# Editing an antibody Fv against THEM4

The target is the acyl-coenzyme A thioesterase THEM4 from Sulfobacillus.

Target sequence: MDEWQNNPCFICGNQNDQGMHVHFTYLPQEHLVQAEVVVTESWQGFKGIVHGGIIAGLLDDAMWHILWNETHVVSMTADLRVRYRKPLYINTPLLVIGKLVESTRRLMRAQAFIEQNQEVMASSEGTFLPAKGLHE

Starting Fv, with heavy (HC) and light (LC) chains each numbered sequentially: VH: QVQLVQSGAEVKKPGASVKVSCKAFGYDFKKFHIHWVRQAPGQGLEWVGWIFPRIGLTNYAQKFQGRVTMTRDTSISTAYMELSRLRSDDTAVYYCARAKALSGDSGGFAYWGQGTMVTVSS VL: DIQMTQSPSSVSASVGDRVTIACRASQSIRNYLNWYQQRPGKAPQLLIYAASNLHSGVPSRFSGSGSGTDFTLTINSLQPEDFATYYCQQYYYLPLTFGGGTKLEIK

In silico complex, binder last:
């Protein structure tokens, strides 16, 4: 069993009863991660619309997962830029995609995207640093 | 049954561009990436990049960055690869290919187009 | 980039022989390796994925082994249809790279 599945994350943690339980799948030939998600009303901002902070959380976690799958290094978000292009709707399927941009000993960079209704609704770029002493 | 059908052979002069098509049958085109792989005559295989048809996201091998453009038309389940500023060493058979599955299993390229010969001659 | 080196570049063998083809990666790729068969004038066909798993429909005389940097494709009891070129391909890191190929010829 991958130790990863026991994390407490409110996005992807399968042991967090108050979380979203998002499951990211790694596509090894394509070198990306993706997750199909339906966001419920518990995570809305304006009525019917996914909260911008939750969108940022989904994007951040997708980037974390691609970096983990590609490097096996636990990392922490140092910088996150989100572009909100169109509203994302609750109770409607969305796809989150994470992609590696750069990996060095000192930092890693990734991108992520959310698609709904065949359009990219939000995108992000992030910089991550190795997290000493937080893994194991 | 999954099938990838490519456009016909092309002959081009150096400096021109070529656009190869790959039409998909028998599966949900938007769900799977299309990879492009080429093979120069008598040579091995070289990965060019992939496109994700659902949103048009691409990833190119660095060697081709700036010369290759991959696009798609989801209404006709067709992917395209355009290579510009052609040189004689771009002469190759160009294949489109699709991975075995969508899962985290370690599948390879289970489905290939028949190949498109692109000849670049001065 | 991860370099994939195949050996030998060609081998001559008879129907019924056992043949072993080697593939070496320039760094560890764990088990992220595929094997393909390519007949003249045809597209490659997937034989083995994840170093050792037979793709559906591939005869059991084909087997793959290895992990890390050293991988082997073995063909037991060669058949006439097995005379082709064989390629390994890593997918541990982008860009995806292929070995130079091993041409299996009839003796």
């Amino acid at each position: 069993m991958d130790e990863w599945q026991n994390n407490p994350c409110f996005i992807c943690g399968n042991q967090n009863d108050q979380g979203m339980h998002v499951h990211f799948t790694y596509l090894p030939q394509e070198h990306l991660v993706q997750a199909e998600v339906v966001v419920t009303e518990s995570w809305q901002g304006f009525k019917g619309i996914v909260h911008g902070g939750i969108i940022a959380g989904l994007l951040d976690d997708a980037m974390w997962h691609i970096l983990w799958n590609e490097t096996h290094v636990v990392s922490m978000t140092a910088d996150l830029r989100v572009r909100y292009r169109k509203p994302l709707y609750i109770n409607t399927p969305l796809l989150v995609i994470g992609k590696l941009v750069e990996s060095t000993r000192r930092l890693m960079r990734a991108q992520a995207f959310i698609e709904q209704n065949q359009e990219v609704m939000a995108s992000s770029e992030g910089t991550f640093l190795p997290a000493k002493g937080l893994h194991e | 049954q999954v099938q990838l059908v490519q456009s016909g052979a092309e002959v081009k002069k150096p400096g021109a561009s070529v656009k190869v098509s790959c039409k998909a049958f028998g599966y949900d085109f938007k769900k799977f990436h299309i990879h492009w792989v080429r093979q120069a005559p008598g040579q091995g295989l070289e990965w060019v990049g992939w496109i994700f048809p659902r949103i048009g996201l691409t990833n190119y091998a660095q060697k081709f960055q700036g010369r290759v453009t991959m696009t798609r038309d989801t209404s006709i389940s067709t992917a395209y690869m355009e290579l510009s500023r052609l040189r004689s060493d771009d002469t190759a058979v160009y294949y489109c290919a699709r991975a075995k599955a969508l899962s985290g299993d370690s599948g390879g390229f289970a489905y290939w187009g028949q190949g498109t010969m692109v000849t670049v001659s001065s | 980039d991860i370099q994939m080196t195949q050996s030998p570049s060609s081998v001559s063998a008879s129907v019924g022989d056992r043949v072993t083809i080697a593939c070496r990666a320039s760094q560890s790729i764990r088990n992220y390796l595929n094997w393909y068969q390519q007949r003249p004038g045809k597209a490659p066909q997937l034989l083995i994925y994840a170093a050792s798993n037979l793709h559906s429909g591939v005869p059991s005389r084909f087997s793959g082994s290895g992990s890390g940097t050293d991988f082997t494709l073995t063909i037991n009891s060669l058949q006439p249809e097995d005379f082709a070129t064989y390629y390994c391909q890593q997918y541990y890191y982008l860009p995806l790279t292929f070995g130079g190929g091993t041409k299996l010829e009839i003796k």

All structures and binding outcomes here are computed, not measured.

## Trial 1: HC p.His33Ala

If the Fv is edited by HC p.His33Ala, it is predicted to bind the target much more strongly. In CDR-H1, the histidine lies against target Glu30 and Leu32, while alanine keeps only Glu30. Nearby, HC Arg54 gains a salt bridge to target Glu36, and HC Ile55 reaches target Phe113. Removing the ring may let CDR-H2 settle closer. This variant becomes the incumbent.

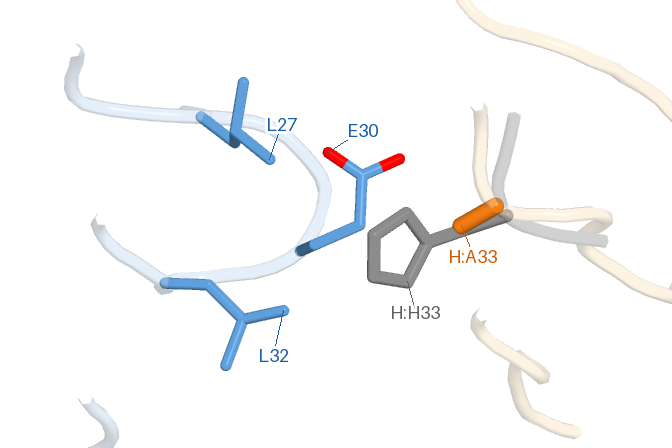
HC p.His33Ala, with the old side chain in gray, the new one in orange, and target Leu27, Glu30 and Leu32 in blue. The close-ups each come from a single predicted structure, whose polar contacts are dashed; some don't hold up in repeat predictions, and the text doesn't count them.

## Trial 2: HC p.Gly108Thr

For predicted binding, HC p.Gly108Thr is very harmful. The CDR-H3 glycine only grazes target Gln29. With threonine, the complex cannot be modelled reliably, so there are no new contacts to interpret. The loop may need glycine's small size or backbone freedom. The incumbent stays.

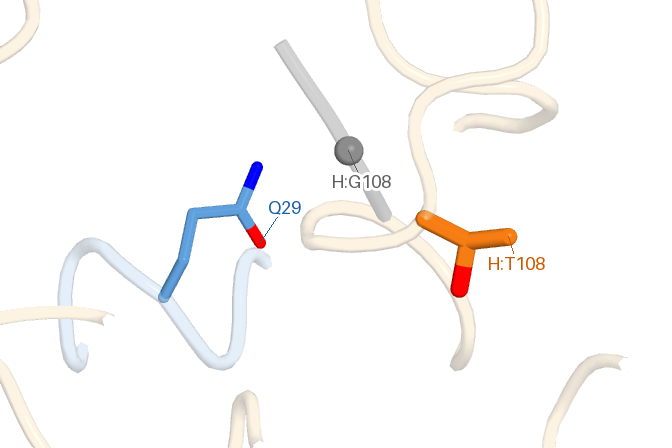
HC p.Gly108Thr beside target Gln29.

## Trial 3: HC p.Arg54Tyr

Should HC p.Arg54Tyr be adopted, the target is expected to be held much more weakly. This CDR-H2 arginine forms salt bridges with target Glu36 and Glu115 and rests against Leu95 and Glu115. Tyrosine preserves the packing and hydrogen-bonds to target Glu115, but loses both salt bridges. A neutral hydroxyl seems a poor substitute for positive charge beside two carboxylates. Arginine is retained.

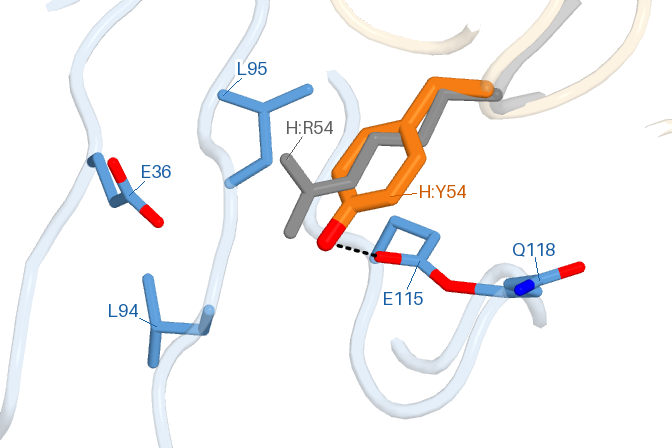
HC p.Arg54Tyr with target Glu36, Leu95 and Glu115.

## Trial 4: LC p.Leu94His

LC p.Leu94His against the target: unfavorable, by prediction. In CDR-L3, leucine leans on target His31. Histidine keeps that contact, adds one with target Glu30 and hydrogen-bonds to the target's Gln29 backbone, while the LC Tyr92 backbone gains a bond to target His31. However, HC Trp50 loses its hydrogen bond to the target's Glu30 backbone, which may outweigh these additions. The edit is dropped.

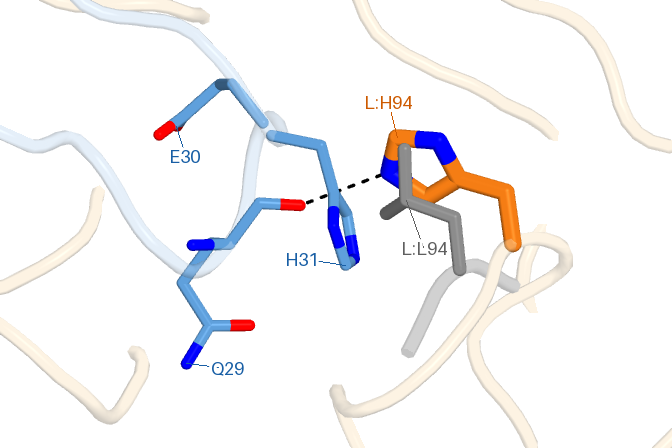
LC p.Leu94His with target Gln29, Glu30 and His31.

## Trial 5: LC p.Leu94Tyr

Carrying LC p.Leu94Tyr, the Fv forms a modelled interaction weaker than the incumbent's. Tyrosine maintains leucine's contact with target His31 and hydrogen-bonds to the target's Glu30 backbone. HC Trp50 loses its own bond to that backbone, and HC Phe52 loses target Leu95. Both polar rings tried here cost the tryptophan's bond, suggesting that leucine suits this site partly by leaving its neighbors undisturbed. Leucine stays.

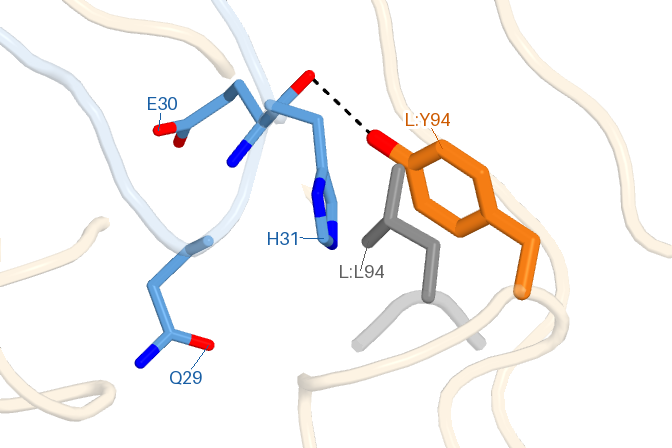
LC p.Leu94Tyr with target Gln29, Glu30 and His31.

## Trial 6: HC p.His35Gln

In the presence of HC p.His35Gln, computed binding appears diminished. The CDR-H1 histidine fits against target Gln29 and Glu30 and hydrogen-bonds to the latter. Glutamine supplies the bond without the packing, and HC Trp50 again loses its bond to the target's Glu30 backbone. The ring's shape probably matters alongside its polarity. The incumbent is unchanged.

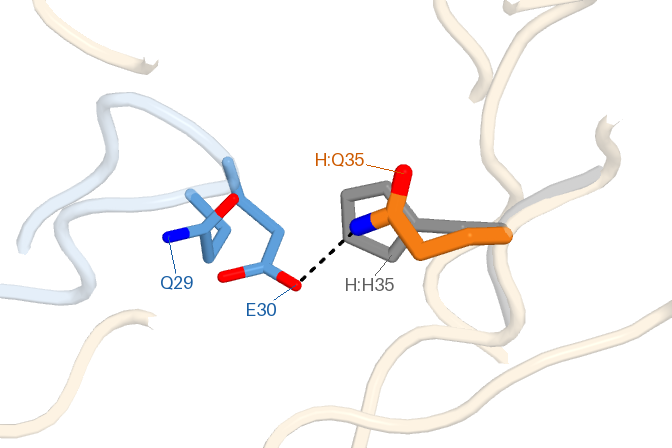
HC p.His35Gln beside target Gln29 and Glu30.

## Trial 7: HC p.Ser103Gly

If the incumbent receives HC p.Ser103Gly, it is predicted to bind about as strongly. This CDR-H3 serine brushes target Tyr26, Thr25 and Pro28, and glycine makes similarly faint contact with target Thr25, Tyr26 and Leu27. The hydroxyl apparently contributes little. The edit is not carried forward.

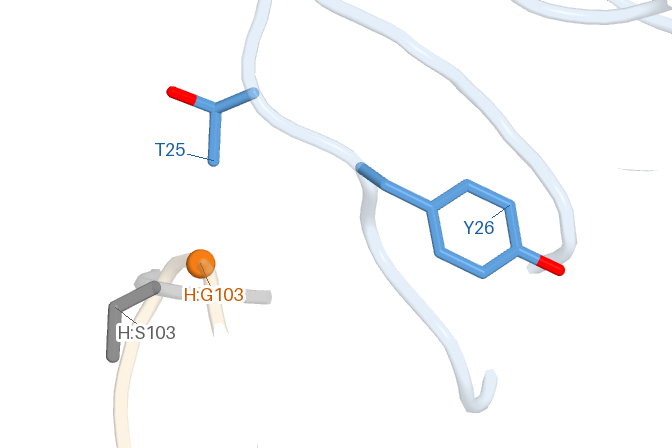
HC p.Ser103Gly near target Thr25 and Tyr26.

## Trial 8: LC p.Tyr91Leu

For modelled binding, LC p.Tyr91Leu is essentially inconsequential. At this CDR-L3 position, either residue sits against target Pro28 and Gln29 and uses its own backbone to hydrogen-bond with target His31. Leucine seems to provide enough nonpolar surface, and the backbone bond needs no aromatic ring. The incumbent keeps tyrosine.

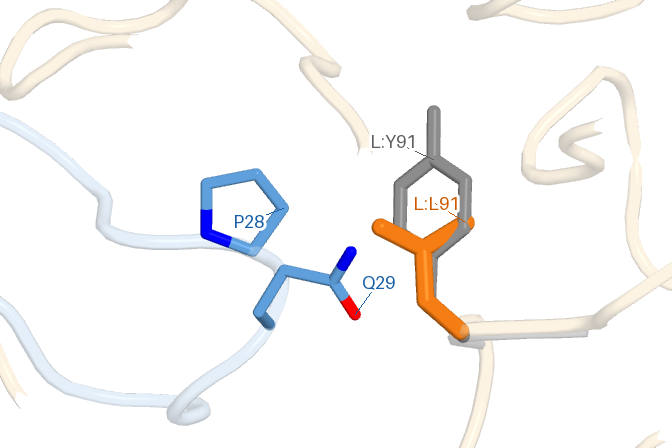
LC p.Tyr91Leu with target Pro28 and Gln29.

## Trial 9: HC p.Trp50Lys

Should HC p.Trp50Lys be adopted, the predicted hold on the target is far weaker. The CDR-H2 tryptophan covers target Glu30 and Leu32 and bonds to the Glu30 backbone. Lysine retains the Glu30 contacts and adds a salt bridge there, but gives up Leu32.

Although LC Tyr32 gains contact with target Pro28, HC Ala33 loses target Glu30, and both HC His35 and LC Gln89 lose target Gln29. The broad indole likely supports the surrounding fit in a way that a flexible, charged chain cannot. Tryptophan is kept.

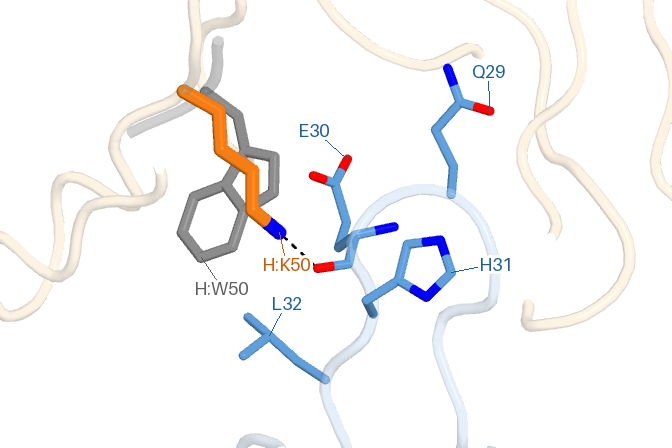
HC p.Trp50Lys with target Gln29, Glu30, His31 and Leu32.

## Trial 10: HC p.Phe52Leu

HC p.Phe52Leu against the target: no appreciable predicted effect. Phenylalanine in CDR-H2 spans target Leu95 and Ile97, two nonpolar strand residues. The smaller leucine reaches only Ile97, so the Leu95 contact seems dispensable at this position. The incumbent stands.

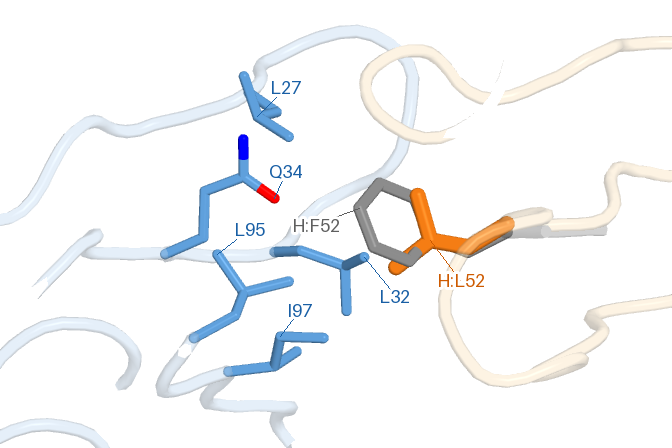
HC p.Phe52Leu near target Leu32, Leu95 and Ile97.

## Trial 11: HC p.Asp105Phe / LC p.Arg30Thr

Carrying HC p.Asp105Phe / LC p.Arg30Thr, the Fv forms a computed interaction weaker than the incumbent's. Neither aspartate nor phenylalanine at the CDR-H3 site contacts the target consistently. In CDR-L1, arginine hydrogen-bonds to target His72, whereas threonine finds no lasting partner. That loss is a plausible cause, but the edits are not tested separately. Neither is retained.

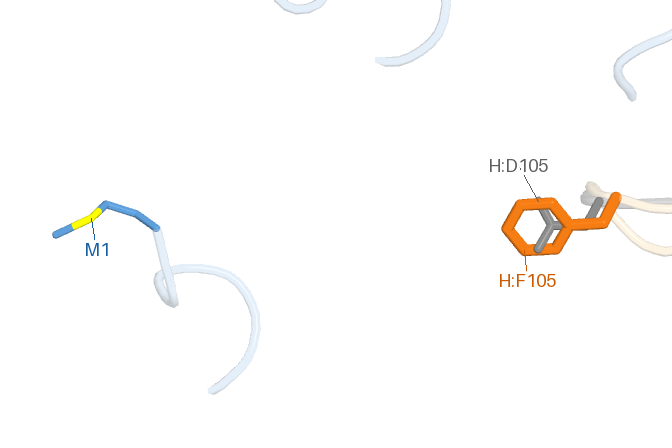
HC p.Asp105Phe shown with target Met1.

## Trial 12: HC p.Ala99Ile / LC p.Tyr92Arg

In the presence of HC p.Ala99Ile / LC p.Tyr92Arg, predicted binding appears enhanced. In CDR-H3, alanine scarcely reaches target Gln29 and Glu30, while the larger isoleucine presses against both. In CDR-L3, arginine trades tyrosine's glancing contact with target His31 for a hydrogen bond to the backbone of target Glu70, in a helix. Fuller packing, the new bond or both could account for the gain. The pair enters the incumbent.

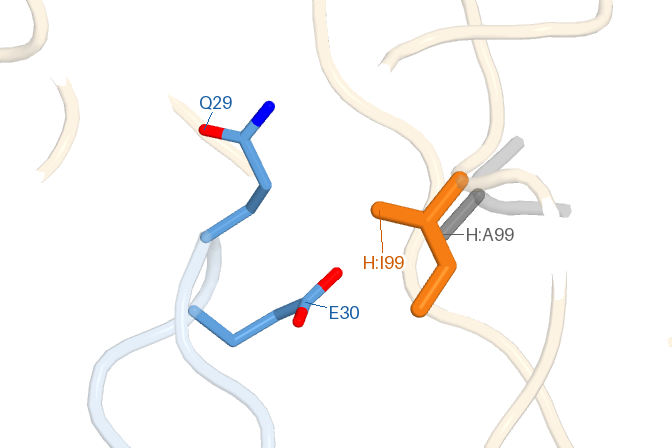
HC p.Ala99Ile beside target Gln29 and Glu30.

## Trial 13: HC p.Gly108Leu

If this incumbent is edited by HC p.Gly108Leu, it is expected to bind less strongly. Glycine and leucine both just skim target Gln29, so the contacts do not explain the decline. Together with the earlier threonine result, it suggests that CDR-H3 accommodates added bulk poorly here. Glycine stays.

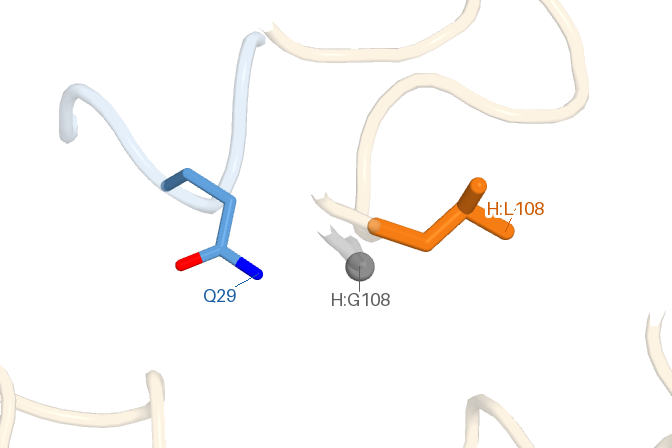
HC p.Gly108Leu beside target Gln29.

## Trial 14: HC p.Gly104Pro

For computed binding, HC p.Gly104Pro is beneficial. The CDR-H3 glycine lightly touches target Tyr26, and proline extends that light contact to target Thr25 and Pro28. These contacts alone explain little. Proline restricts the backbone and may hold the loop nearer its bound shape. The edit joins the incumbent.

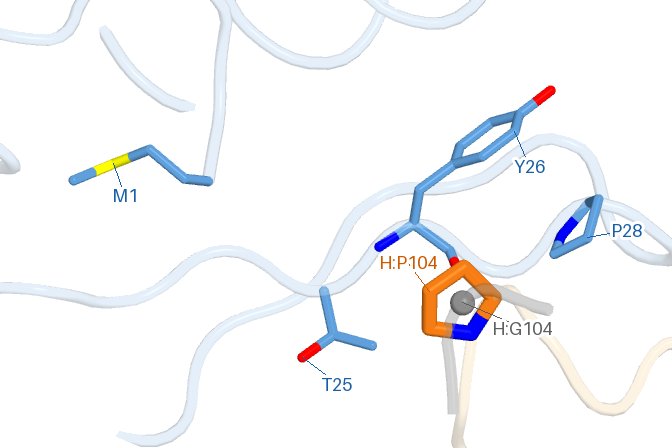
HC p.Gly104Pro near target Thr25, Tyr26 and Pro28.

## Trial 15: LC p.Leu96Ser

Should LC p.Leu96Ser be adopted, the target is predicted to be held more tightly. The CDR-L3 leucine grazes target Gln29 and His31, and serine only Gln29. The gains lie elsewhere: LC Arg30 hydrogen-bonds to the backbones of target Asn69 and Glu70, and the HC Thr58 backbone recovers a bond to target Lys99 seen in the starting design. A smaller side chain may allow the Fv to reseat. The edit is carried forward.

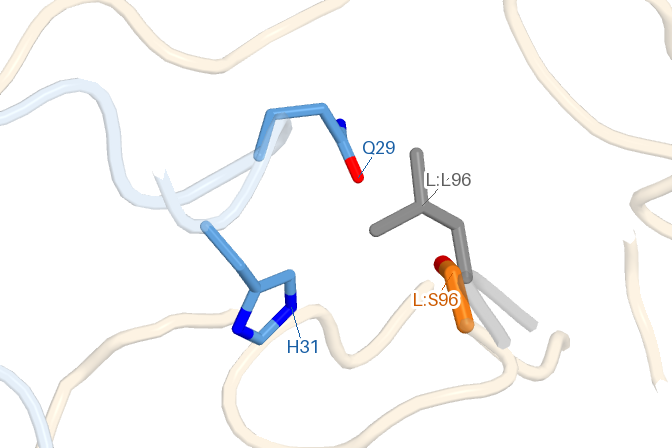
LC p.Leu96Ser with target Gln29 and His31.

## HC p.His33Ala / p.Ala99Ile / p.Gly104Pro with LC p.Tyr92Arg / p.Leu96Ser

This combination is the best of the series. Its interface is modelled with confidence, and it is predicted to bind far more strongly than the starting Fv.

Final sequence: VH: QVQLVQSGAEVKKPGASVKVSCKAFGYDFKKFAIHWVRQAPGQGLEWVGWIFPRIGLTNYAQKFQGRVTMTRDTSISTAYMELSRLRSDDTAVYYCARIKALSPDSGGFAYWGQGTMVTVSS VL: DIQMTQSPSSVSASVGDRVTIACRASQSIRNYLNWYQQRPGKAPQLLIYAASNLHSGVPSRFSGSGSGTDFTLTINSLQPEDFATYYCQQYRYLPSTFGGGTKLEIK

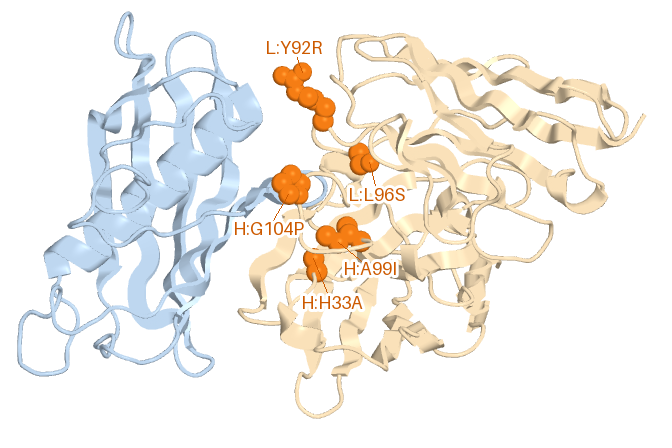
The whole final complex, with the target in pale blue, the Fv in pale orange, and side chains that differ from the start as orange spheres.

The predictions favor a close fit around the target's Pro28 to Leu32 segment. That means a broad aromatic ring at HC Trp50, a hydrogen-bonding ring at HC His35 and an aliphatic chain at LC Leu94, with either tyrosine or leucine at LC position 91. HC Ile99, HC Phe109 and LC Gln89 also surround target Gln29.

On the target's strands, they favor positive charge at HC Arg54, facing target Glu36 and Glu115. Nonpolar HC Phe52, Ile55 and Leu57 together cover target Leu95, Ile97, Phe113 and Val120, and leucine is tolerated at HC position 52. LC Arg30 supplies hydrogen bonds to target Asn69 and Glu70. The role of LC Arg92 is less certain, since its bond is not among the final contacts.

Small residues are favored at HC positions 33 and 108 and LC position 96, as is proline at HC position 104. The predictions argue against added bulk at HC Gly108, polar rings at LC Leu94, removing the charge of HC Arg54, and gaining a polar contact at the expense of the network around target Gln29 and Glu30.